Side-chain substitutions in an antibody Fv against small nuclear ribonucleoprotein E

The target is small nuclear ribonucleoprotein E from Agaricomycotina: MSGRKVMVQPINIIFSHLQKHNRVAIWLYDNNDFRIEAYIIGFDEFMNVVLDDAEEVYDCGAKPGKEVPPRRELGRILLKGDNITLIQPVTA

The starting binder is an antibody Fv, with VH and VL each numbered sequentially: VH: QVQLQESGPELVKPGASVKISCKASGYSITSELMSWVKQSNGKSLEWIGIIEPLLSLTNYNQKFKGKATLTVDQASSTAYMQLNSLTSEDSAVYYCVRVEPRHFHFDYWGQGTTLTVSS VL: DIVLTQSPSSIYASLGERVTLTCKASQDIEKLVNWFQQKPGKSPKTLIYRSSKLADGVPSRFSGGGSGQDYSLTISSLEFEDIGIYYCLQTDELPLTFGGGTRLEIK

The predicted pose of the binder on its target:
């Protein structure tokens, strides 16, 4: 491990988002209709997360001639780690 | 004014358990994270773990898994740390520390709880 | 686990002197360093977070800096009230880890 960058453990990726206060996009298993955008403010060893200022975002499947539903505000929610496919930072 | 008031000194026998309290005032206990720190021999600092107090999600230093259990009682605005199977190595000062989540800033420390484990 | 090495273990300095304390990490910690002061018989007090940001109510004679593996805390003009032990903490990776501390005394 010395002298080389090792693969970051998944829990430290979540921790990095929490302590840096990044807004993240979270994708769920078997769900192409929306993603969750939020701040991570809590987590445990099973990768369950507490999300703050959470929103359901529907623009991921936008089609010509169809209106994208407005974002749905969820506030503070728990998301079970078993349901999470991907966590990535929201970028401008 | 933010304050963290810990429970008083504890003298306990080996093998016992103890539950240290940390009463939060001046803010909503559910709005910030709470961490716990052990200070041994008046100098050595070790991070024990952190709790998200609304849903009690916890992360522990592996060294303290099975030794420490962190909880929060929202109704009384009090965080707790239970230490199990005490030995003389658990004799130390224990601090609760508020962690501000936007900057991950350890901003307010409790006054410390002295634990003495003696036979 | 990330190891933080603080050197020297003790500093003896005169009033008004510029004092610099160091904290070296075993890997790059992305400036995610905090500094605490513990006066005799008291709980720790946060001085600096995120390597260089001054905590509320901390005198401006304190400053922090560094990057990568190498970080420092500077007191521009030492005062009697600055006696104590100074610790660094990394918050880049779990488990969170502290340095061993540097004791600062007035000679």
């Amino acid at each position: 491990m010395s002298g080389r960058k090792v693969m970051v453990q998944p829990i430290n990726i979540i921790f990095s988002h929490l302590q840096k206060h990044n807004r993240v996009a979270i994708w769920l298993y078997d769900n192409n209709d929306f993603r969750i955008e939020a701040y991570i403010i809590g987590f445990d060893e099973f990768m369950n997360v507490v999300l703050d200022d959470a929103e359901e975002v529907y623009d991921c499947g936008a089609k010509p001639g169809k209106e994208v539903p407005p974002r749905r505000e969820l506030g503070r929610i728990l998301l079970k780690g078993d349901n999470i496919t991907l966590i990535q930072p929201v970028t401008a | 004014q933010v304050q963290l008031q810990e429970s008083g000194p504890e003298l306990v026998k080996p093998g016992a358990s103890v539950k240290i309290s940390c009463k939060a005032s001046g803010y909503s206990i559910t709005s910030e994270l709470m961490s716990w720190v052990k200070q041994s021999n008046g100098k050595s600092l070790e991070w024990i773990g952190i709790i998200e107090p609304l849903l009690s999600l916890t992360n522990y230093n592996q060294k303290f898994k099975g030794k420490a259990t962190l909880t929060v009682d929202q109704a009384s605005s009090t965080a707790y740390m239970q230490l199990n199977s005490l030995t003389s190595e658990d004799s130390a000062v224990y601090y609760c520390v508020r962690v501000e989540p936007r900057h991950f800033h350890f901003d307010y420390w409790g006054q410390g709880t002295t634990l003495t484990v003696s036979s | 686990d990330i190891v933080l090495t603080q050197s020297p273990s003790s500093i003896y300095a005169s009033l008004g002197e510029r004092v610099t304390l160091t904290c070296k990490a075993s890997q790059d910690i992305e400036k995610l360093v905090n500094w605490f002061q513990q006066k005799p018989g008291k709980s720790p007090k946060t001085l600096i977070y995120r390597s260089s940001k001054l905590a509320d109510g901390v005198p401006s004679r304190f400053s922090g800096g560094g990057s990568g593996q190498d970080y420092s805390l500077t007191i521009s003009s030492l005062e009697f009230e600055d006696i104590g032990i100074y610790y660094c903490l990394q918050t880049d990776e779990l488990p969170l880890t502290f340095g061993g501390g540097t004791r600062l005394e007035i000679k």

All structures and binding outcomes described here are computational predictions, and none has been measured.

The first design changes VL threonine 91 to valine and VL leucine 96 to tyrosine. The threonine grazes target Phe15 and Gln19, while the leucine rests on Phe15. The prediction is a regression from the starting Fv, which remains the current lead. No reliable pose emerges, so the cause is unclear.

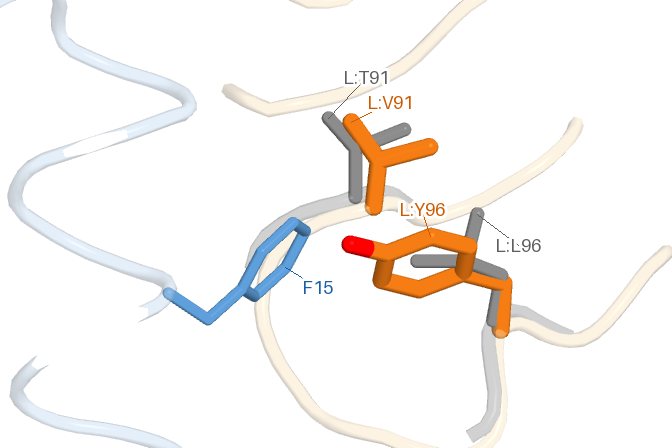
VL threonine 91 to valine and leucine 96 to tyrosine beside target Phe15, with old side chains gray, new ones orange and target residues blue. Each close-up shows one of several predicted models, with close polar atoms joined by dashes; the text counts only contacts that most of the models share.

VL leucine 32 to tyrosine is paired with VL leucine 94 to asparagine. Leu32 contacts target Gln19, and Leu94 lies against target Phe15 and Phe43 while making a backbone hydrogen bond to Asn12. The predicted effect on binding, judged against the current lead, is a reduction. The variant cannot be placed with confidence, though a polar amide may be a poor partner for two aromatic rings.

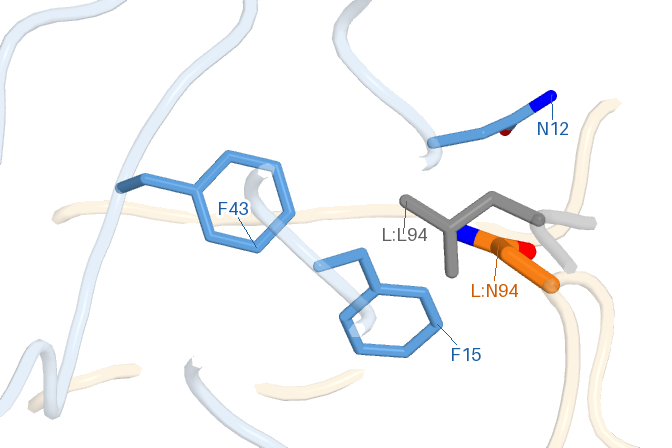
VL leucine 94 to asparagine, with target Asn12, Phe15 and Phe43.

The next design changes VH proline 101 to histidine and VH phenylalanine 104 to aspartate. The proline brushes target Leu18 and His21, and the phenylalanine covers Phe15, Leu18 and Gln19 on the target helix. The modelled interaction loses strength against the current lead. The pose is uncertain, but a carboxylate plausibly suits this largely nonpolar patch less than a ring does.

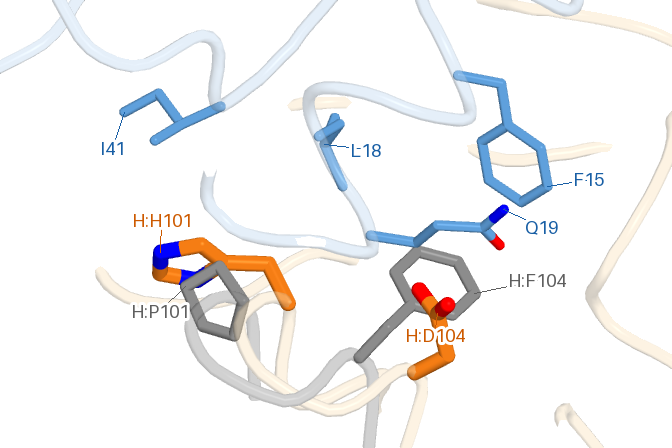
VH phenylalanine 104 to aspartate and proline 101 to histidine, with target Phe15, Leu18, Gln19 and Ile41.

VH threonine 30 to serine alters a residue that makes a backbone hydrogen bond to target Arg76. The prediction is essentially no change, and the current lead stays. Serine holds no stable contact, suggesting that this bond contributes little.

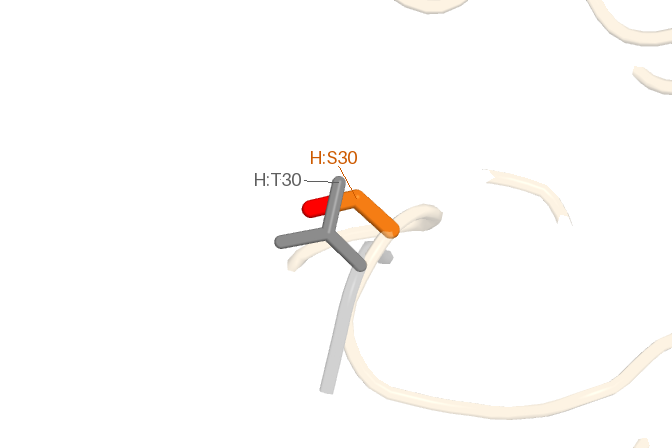
VH threonine 30 to serine.

VH leucine 57 to phenylalanine comes with VH arginine 102 to proline. The leucine sits among the target strand residues Phe43, Asp44, Asn48, Val49, Val50 and Leu78, and the arginine leans on target His21. The computed effect is a reduction in binding relative to the current lead. Without a dependable pose, crowding by the ring cannot be distinguished from a loop distorted by proline.

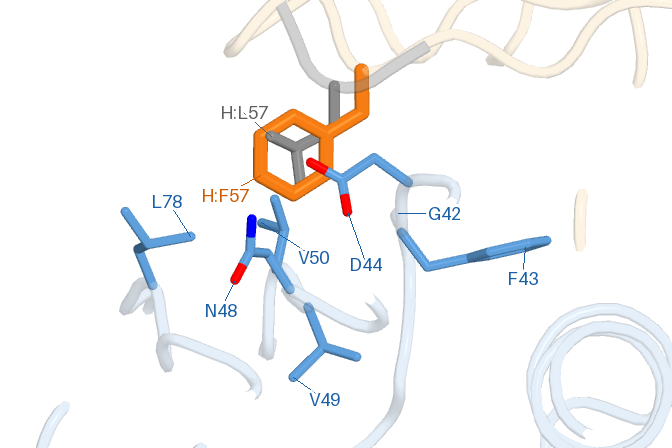
VH leucine 57 to phenylalanine, with target Phe43, Asp44, Val50 and Leu78.

VH leucine 55 to phenylalanine replaces a side chain lying on target Val50 and Leu78. The modelled interaction gains greatly in strength, and this design becomes the current lead. The ring keeps both contacts and reaches target Ile77, although VL Glu93 slips from target Asn12. Broader coverage of the hydrophobic strand surface probably explains the gain.

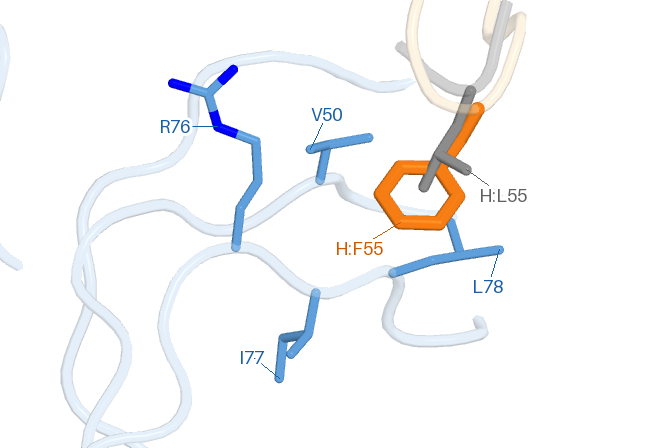
VH leucine 55 to phenylalanine, with target Val50, Arg76, Ile77 and Leu78.

VL lysine 31 to glutamate reverses the charge of a residue with no persistent target contact. Predicted binding is about level with the current lead, which is retained. Glutamate also finds no partner, which may explain the indifference, even though VL Arg50 and Thr91 lose hydrogen bonds to target Gln19.

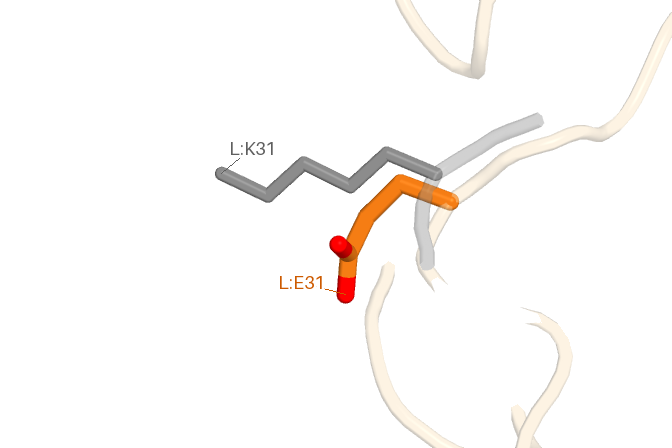
VL lysine 31 to glutamate.

VH arginine 102 to proline now accompanies VL threonine 91 to aspartate. In the current lead, the arginine contacts target His21 and the threonine hydrogen-bonds to target Gln19. The expected effect on binding is neutral, and neither substitution is kept. Both new residues preserve those contacts. Elsewhere, VH Asn59 meets target Asp44 and VL Glu93 regains target Asn12, while VH Thr30 loses its bond to target Arg76, shifts that appear to amount to little.

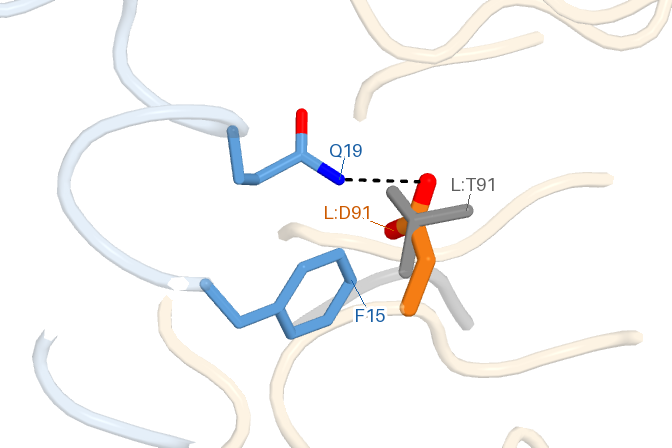
VL threonine 91 to aspartate, with target Phe15 and Gln19.

VH asparagine 59 to lysine replaces a residue that rests on target Phe43 and hydrogen-bonds to its backbone. The modelled interaction loses a great deal of strength against the current lead. No trustworthy pose is available to explain this, but the nearby target Asp44 and Glu45 are apparently not enough to make lysine favorable.

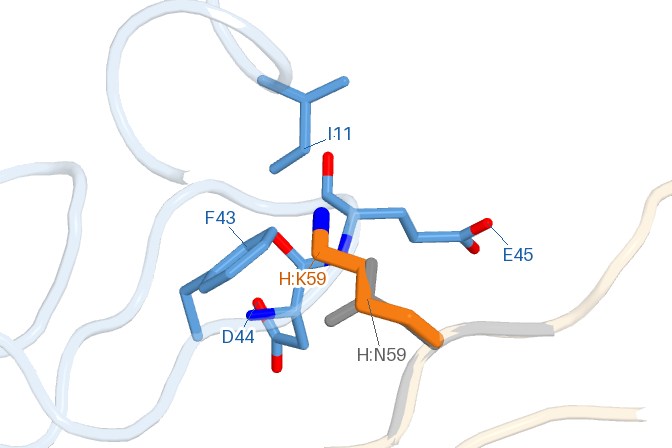
VH asparagine 59 to lysine, with target Ile11, Phe43, Asp44 and Glu45.

Another design joins VL threonine 91 to aspartate with VL glutamate 93 to methionine. The threonine hydrogen-bonds to target Gln19, whereas the glutamate only skims target Asn12 and Phe15. The prediction is an improvement, and both substitutions enter the current lead. Asp91 hydrogen-bonds to and packs against Gln19, and Met93 settles on Asn12, while VL Arg50 loses its bond to Gln19. Closer packing along the helix may be responsible, but neither substitution is tested alone.

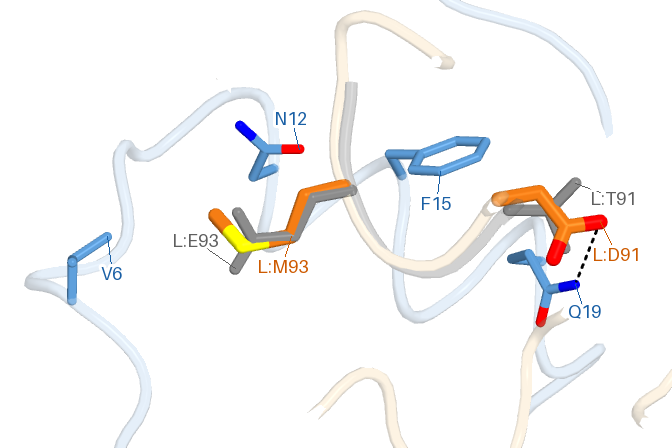
VL threonine 91 to aspartate and glutamate 93 to methionine, with target Val6, Asn12, Phe15 and Gln19.

VH leucine 57 to glycine is combined with VL aspartate 92 to proline. The leucine occupies the target strand patch around Phe43, Val50 and Leu78, and the aspartate lightly touches target Lys5 and Phe15. The predicted effect on binding is a reduction from the current lead. Glycine scarcely reaches Phe43, and proline grazes Phe15 and Gln19. VH Thr58 gains a backbone hydrogen bond with target Phe43, but VH Pro101 loses target Ile41, and VL Met93 and Leu94 lose their contacts with target Asn12. Removing the leucine's packing is a likely contributor.

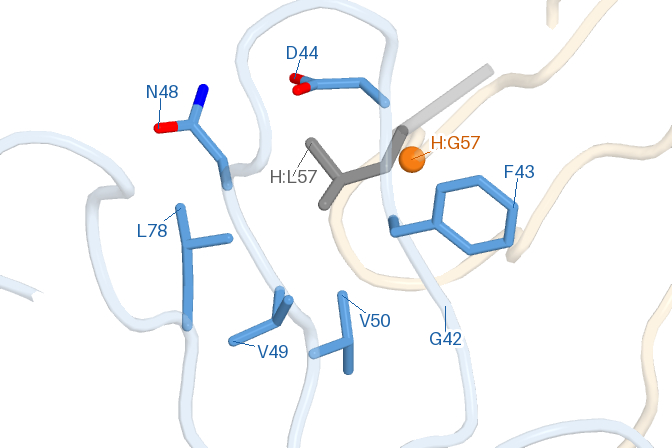
VH leucine 57 to glycine, with target Phe43, Asp44, Val50 and Leu78.

VH leucine 57 to tyrosine is paired with VL aspartate 28 to valine. The leucine covers the same strand patch, and the aspartate touches target Gly3. The modelled interaction is far weaker than that of the current lead. Tyrosine keeps the leucine's partners, valine has no lasting contact, and VH Arg102 gains a hydrogen bond to target His21 and a salt bridge with target Asp53. These contacts do not explain so large a loss, although the ring may fit poorly.

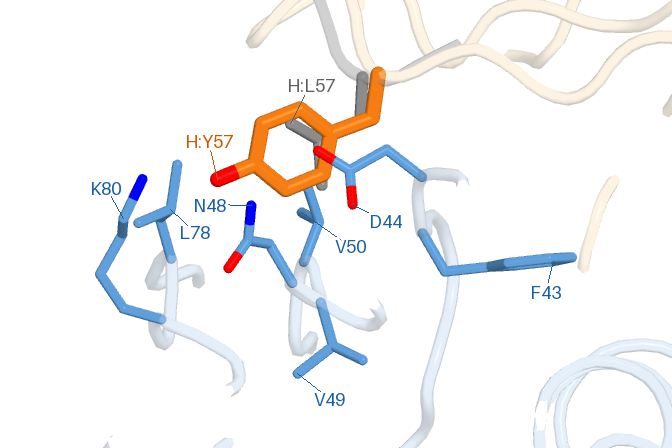
VH leucine 57 to tyrosine, with target Phe43, Asp44, Val50, Leu78 and Lys80.

VH leucine 54 to glycine and VH proline 101 to isoleucine replace residues that lie against target Arg76 and Ile41, respectively. The prediction is an improvement, and this design becomes the current lead. Glycine makes no stable contact, isoleucine stays on Ile41, and VH Arg102 no longer packs against target His21. Isoleucine may offer a better hydrophobic match, or glycine may relax its loop, but the two effects cannot be separated.

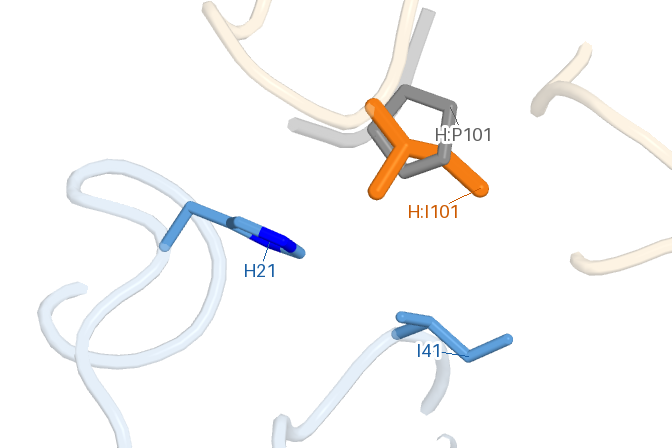
VH proline 101 to isoleucine, with target His21 and Ile41.

VH leucine 33 to methionine comes with VH asparagine 59 to tyrosine. The leucine just reaches target Leu18 and Ile41, and the asparagine rests on target Phe43. The computed effect on binding is neutral, so the current lead stands. Methionine packs against Leu18, and tyrosine spreads over target Ile11, Phe43, Asp44 and Glu45. The added contact brings no evident benefit, but it suggests that size alone was not the difficulty with lysine at VH 59.

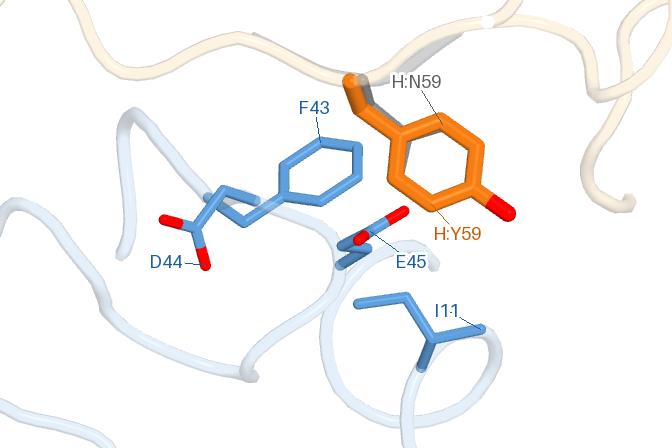
VH asparagine 59 to tyrosine, with target Ile11, Phe43, Asp44 and Glu45.

VH threonine 30 to tryptophan accompanies VL aspartate 91 to tyrosine. The threonine has its backbone hydrogen bond to target Arg76, and the aspartate bonds to and packs against target Gln19. The modelled interaction loses strength against the current lead. Tryptophan retains the Arg76 bond, and tyrosine lies on Gln19 with a backbone hydrogen bond, but VL Leu32 loses its contact with Gln19. Crowding around that glutamine is one possible cause.

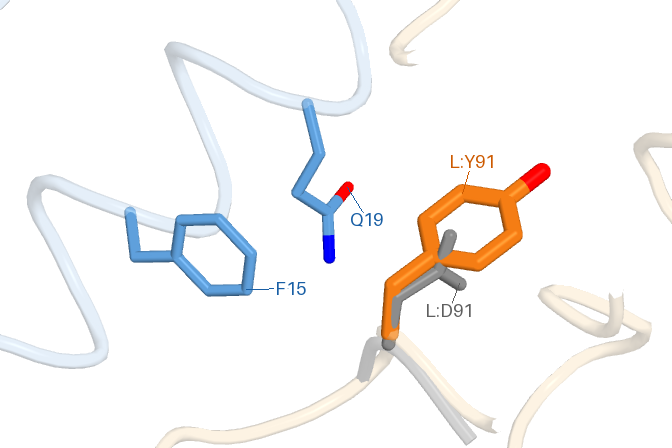
VL aspartate 91 to tyrosine, with target Phe15 and Gln19.

VH leucine 57 to phenylalanine and VH arginine 102 to proline are tried again, now on the current lead. The leucine still fills its strand patch, while the arginine only brushes target His21. The prediction is a large regression. Phenylalanine keeps the leucine's partners and proline rests on His21, but VH Ile101 loses target Ile41. Since the proline appeared in a neutral design, suspicion falls on the ring, which may shift how the binder sits, though it is never tested alone.

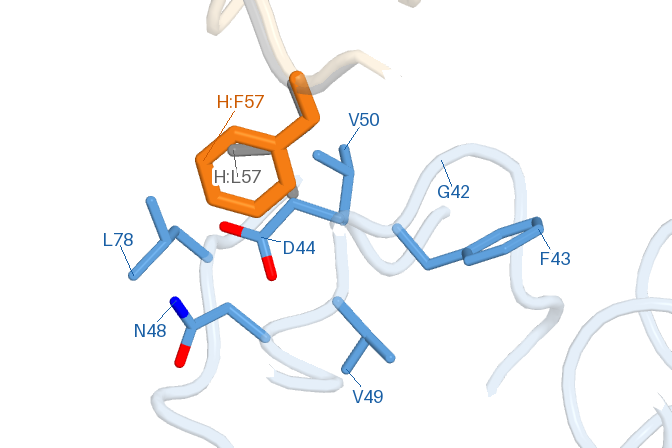
VH leucine 57 to phenylalanine, with target Gly42, Phe43, Asp44, Asn48, Val49, Val50 and Leu78.

The best design overall carries VH Gly54, Phe55 and Ile101 with VL Asp91 and Met93, and is predicted to bind far better than the starting Fv, in a confidently modelled complex. Its sequence is: VH: QVQLQESGPELVKPGASVKISCKASGYSITSELMSWVKQSNGKSLEWIGIIEPGFSLTNYNQKFKGKATLTVDQASSTAYMQLNSLTSEDSAVYYCVRVEIRHFHFDYWGQGTTLTVSS VL: DIVLTQSPSSIYASLGERVTLTCKASQDIEKLVNWFQQKPGKSPKTLIYRSSKLADGVPSRFSGGGSGQDYSLTISSLEFEDIGIYYCLQDDMLPLTFGGGTRLEIK

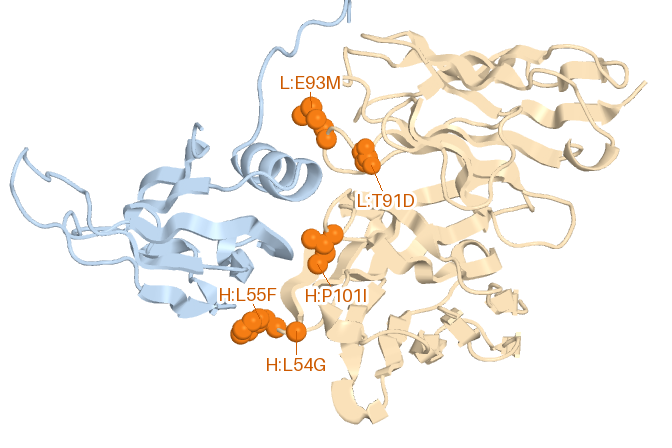
The final complex, with the target pale blue, the binder pale orange and side chains that differ from the start as orange spheres.

The predictions favor a binder that covers both the target's strands and its helix with well-fitted hydrophobic side chains. On the strands, the clearest preference is for phenylalanine at VH 55, over target Val50, Ile77 and Leu78. Beside it, VH 57 appears to need leucine's intermediate size, and VH 59 accepts asparagine or tyrosine against target Phe43. VH Ile101 on target Ile41 is favored together with VH Gly54. On the helix, VH Phe104, VL Leu94 and VL Leu96 surround target Phe15, while VL Asp91 and Met93, favored as a pair, supply a compact hydrogen-bonding partner for target Gln19 and packing against Asn12. Salt bridges from VH Lys65 to target Glu45 and from VL Glu30 to target Lys20 complete the modelled interface.

The predictions disfavor lysine at VH 59. Less certainly, because the evidence comes from paired substitutions, they also disfavor glycine or aromatic rings at VH 57, polar replacements for VH Phe104 or VL Leu94, and valine or tyrosine at VL 91.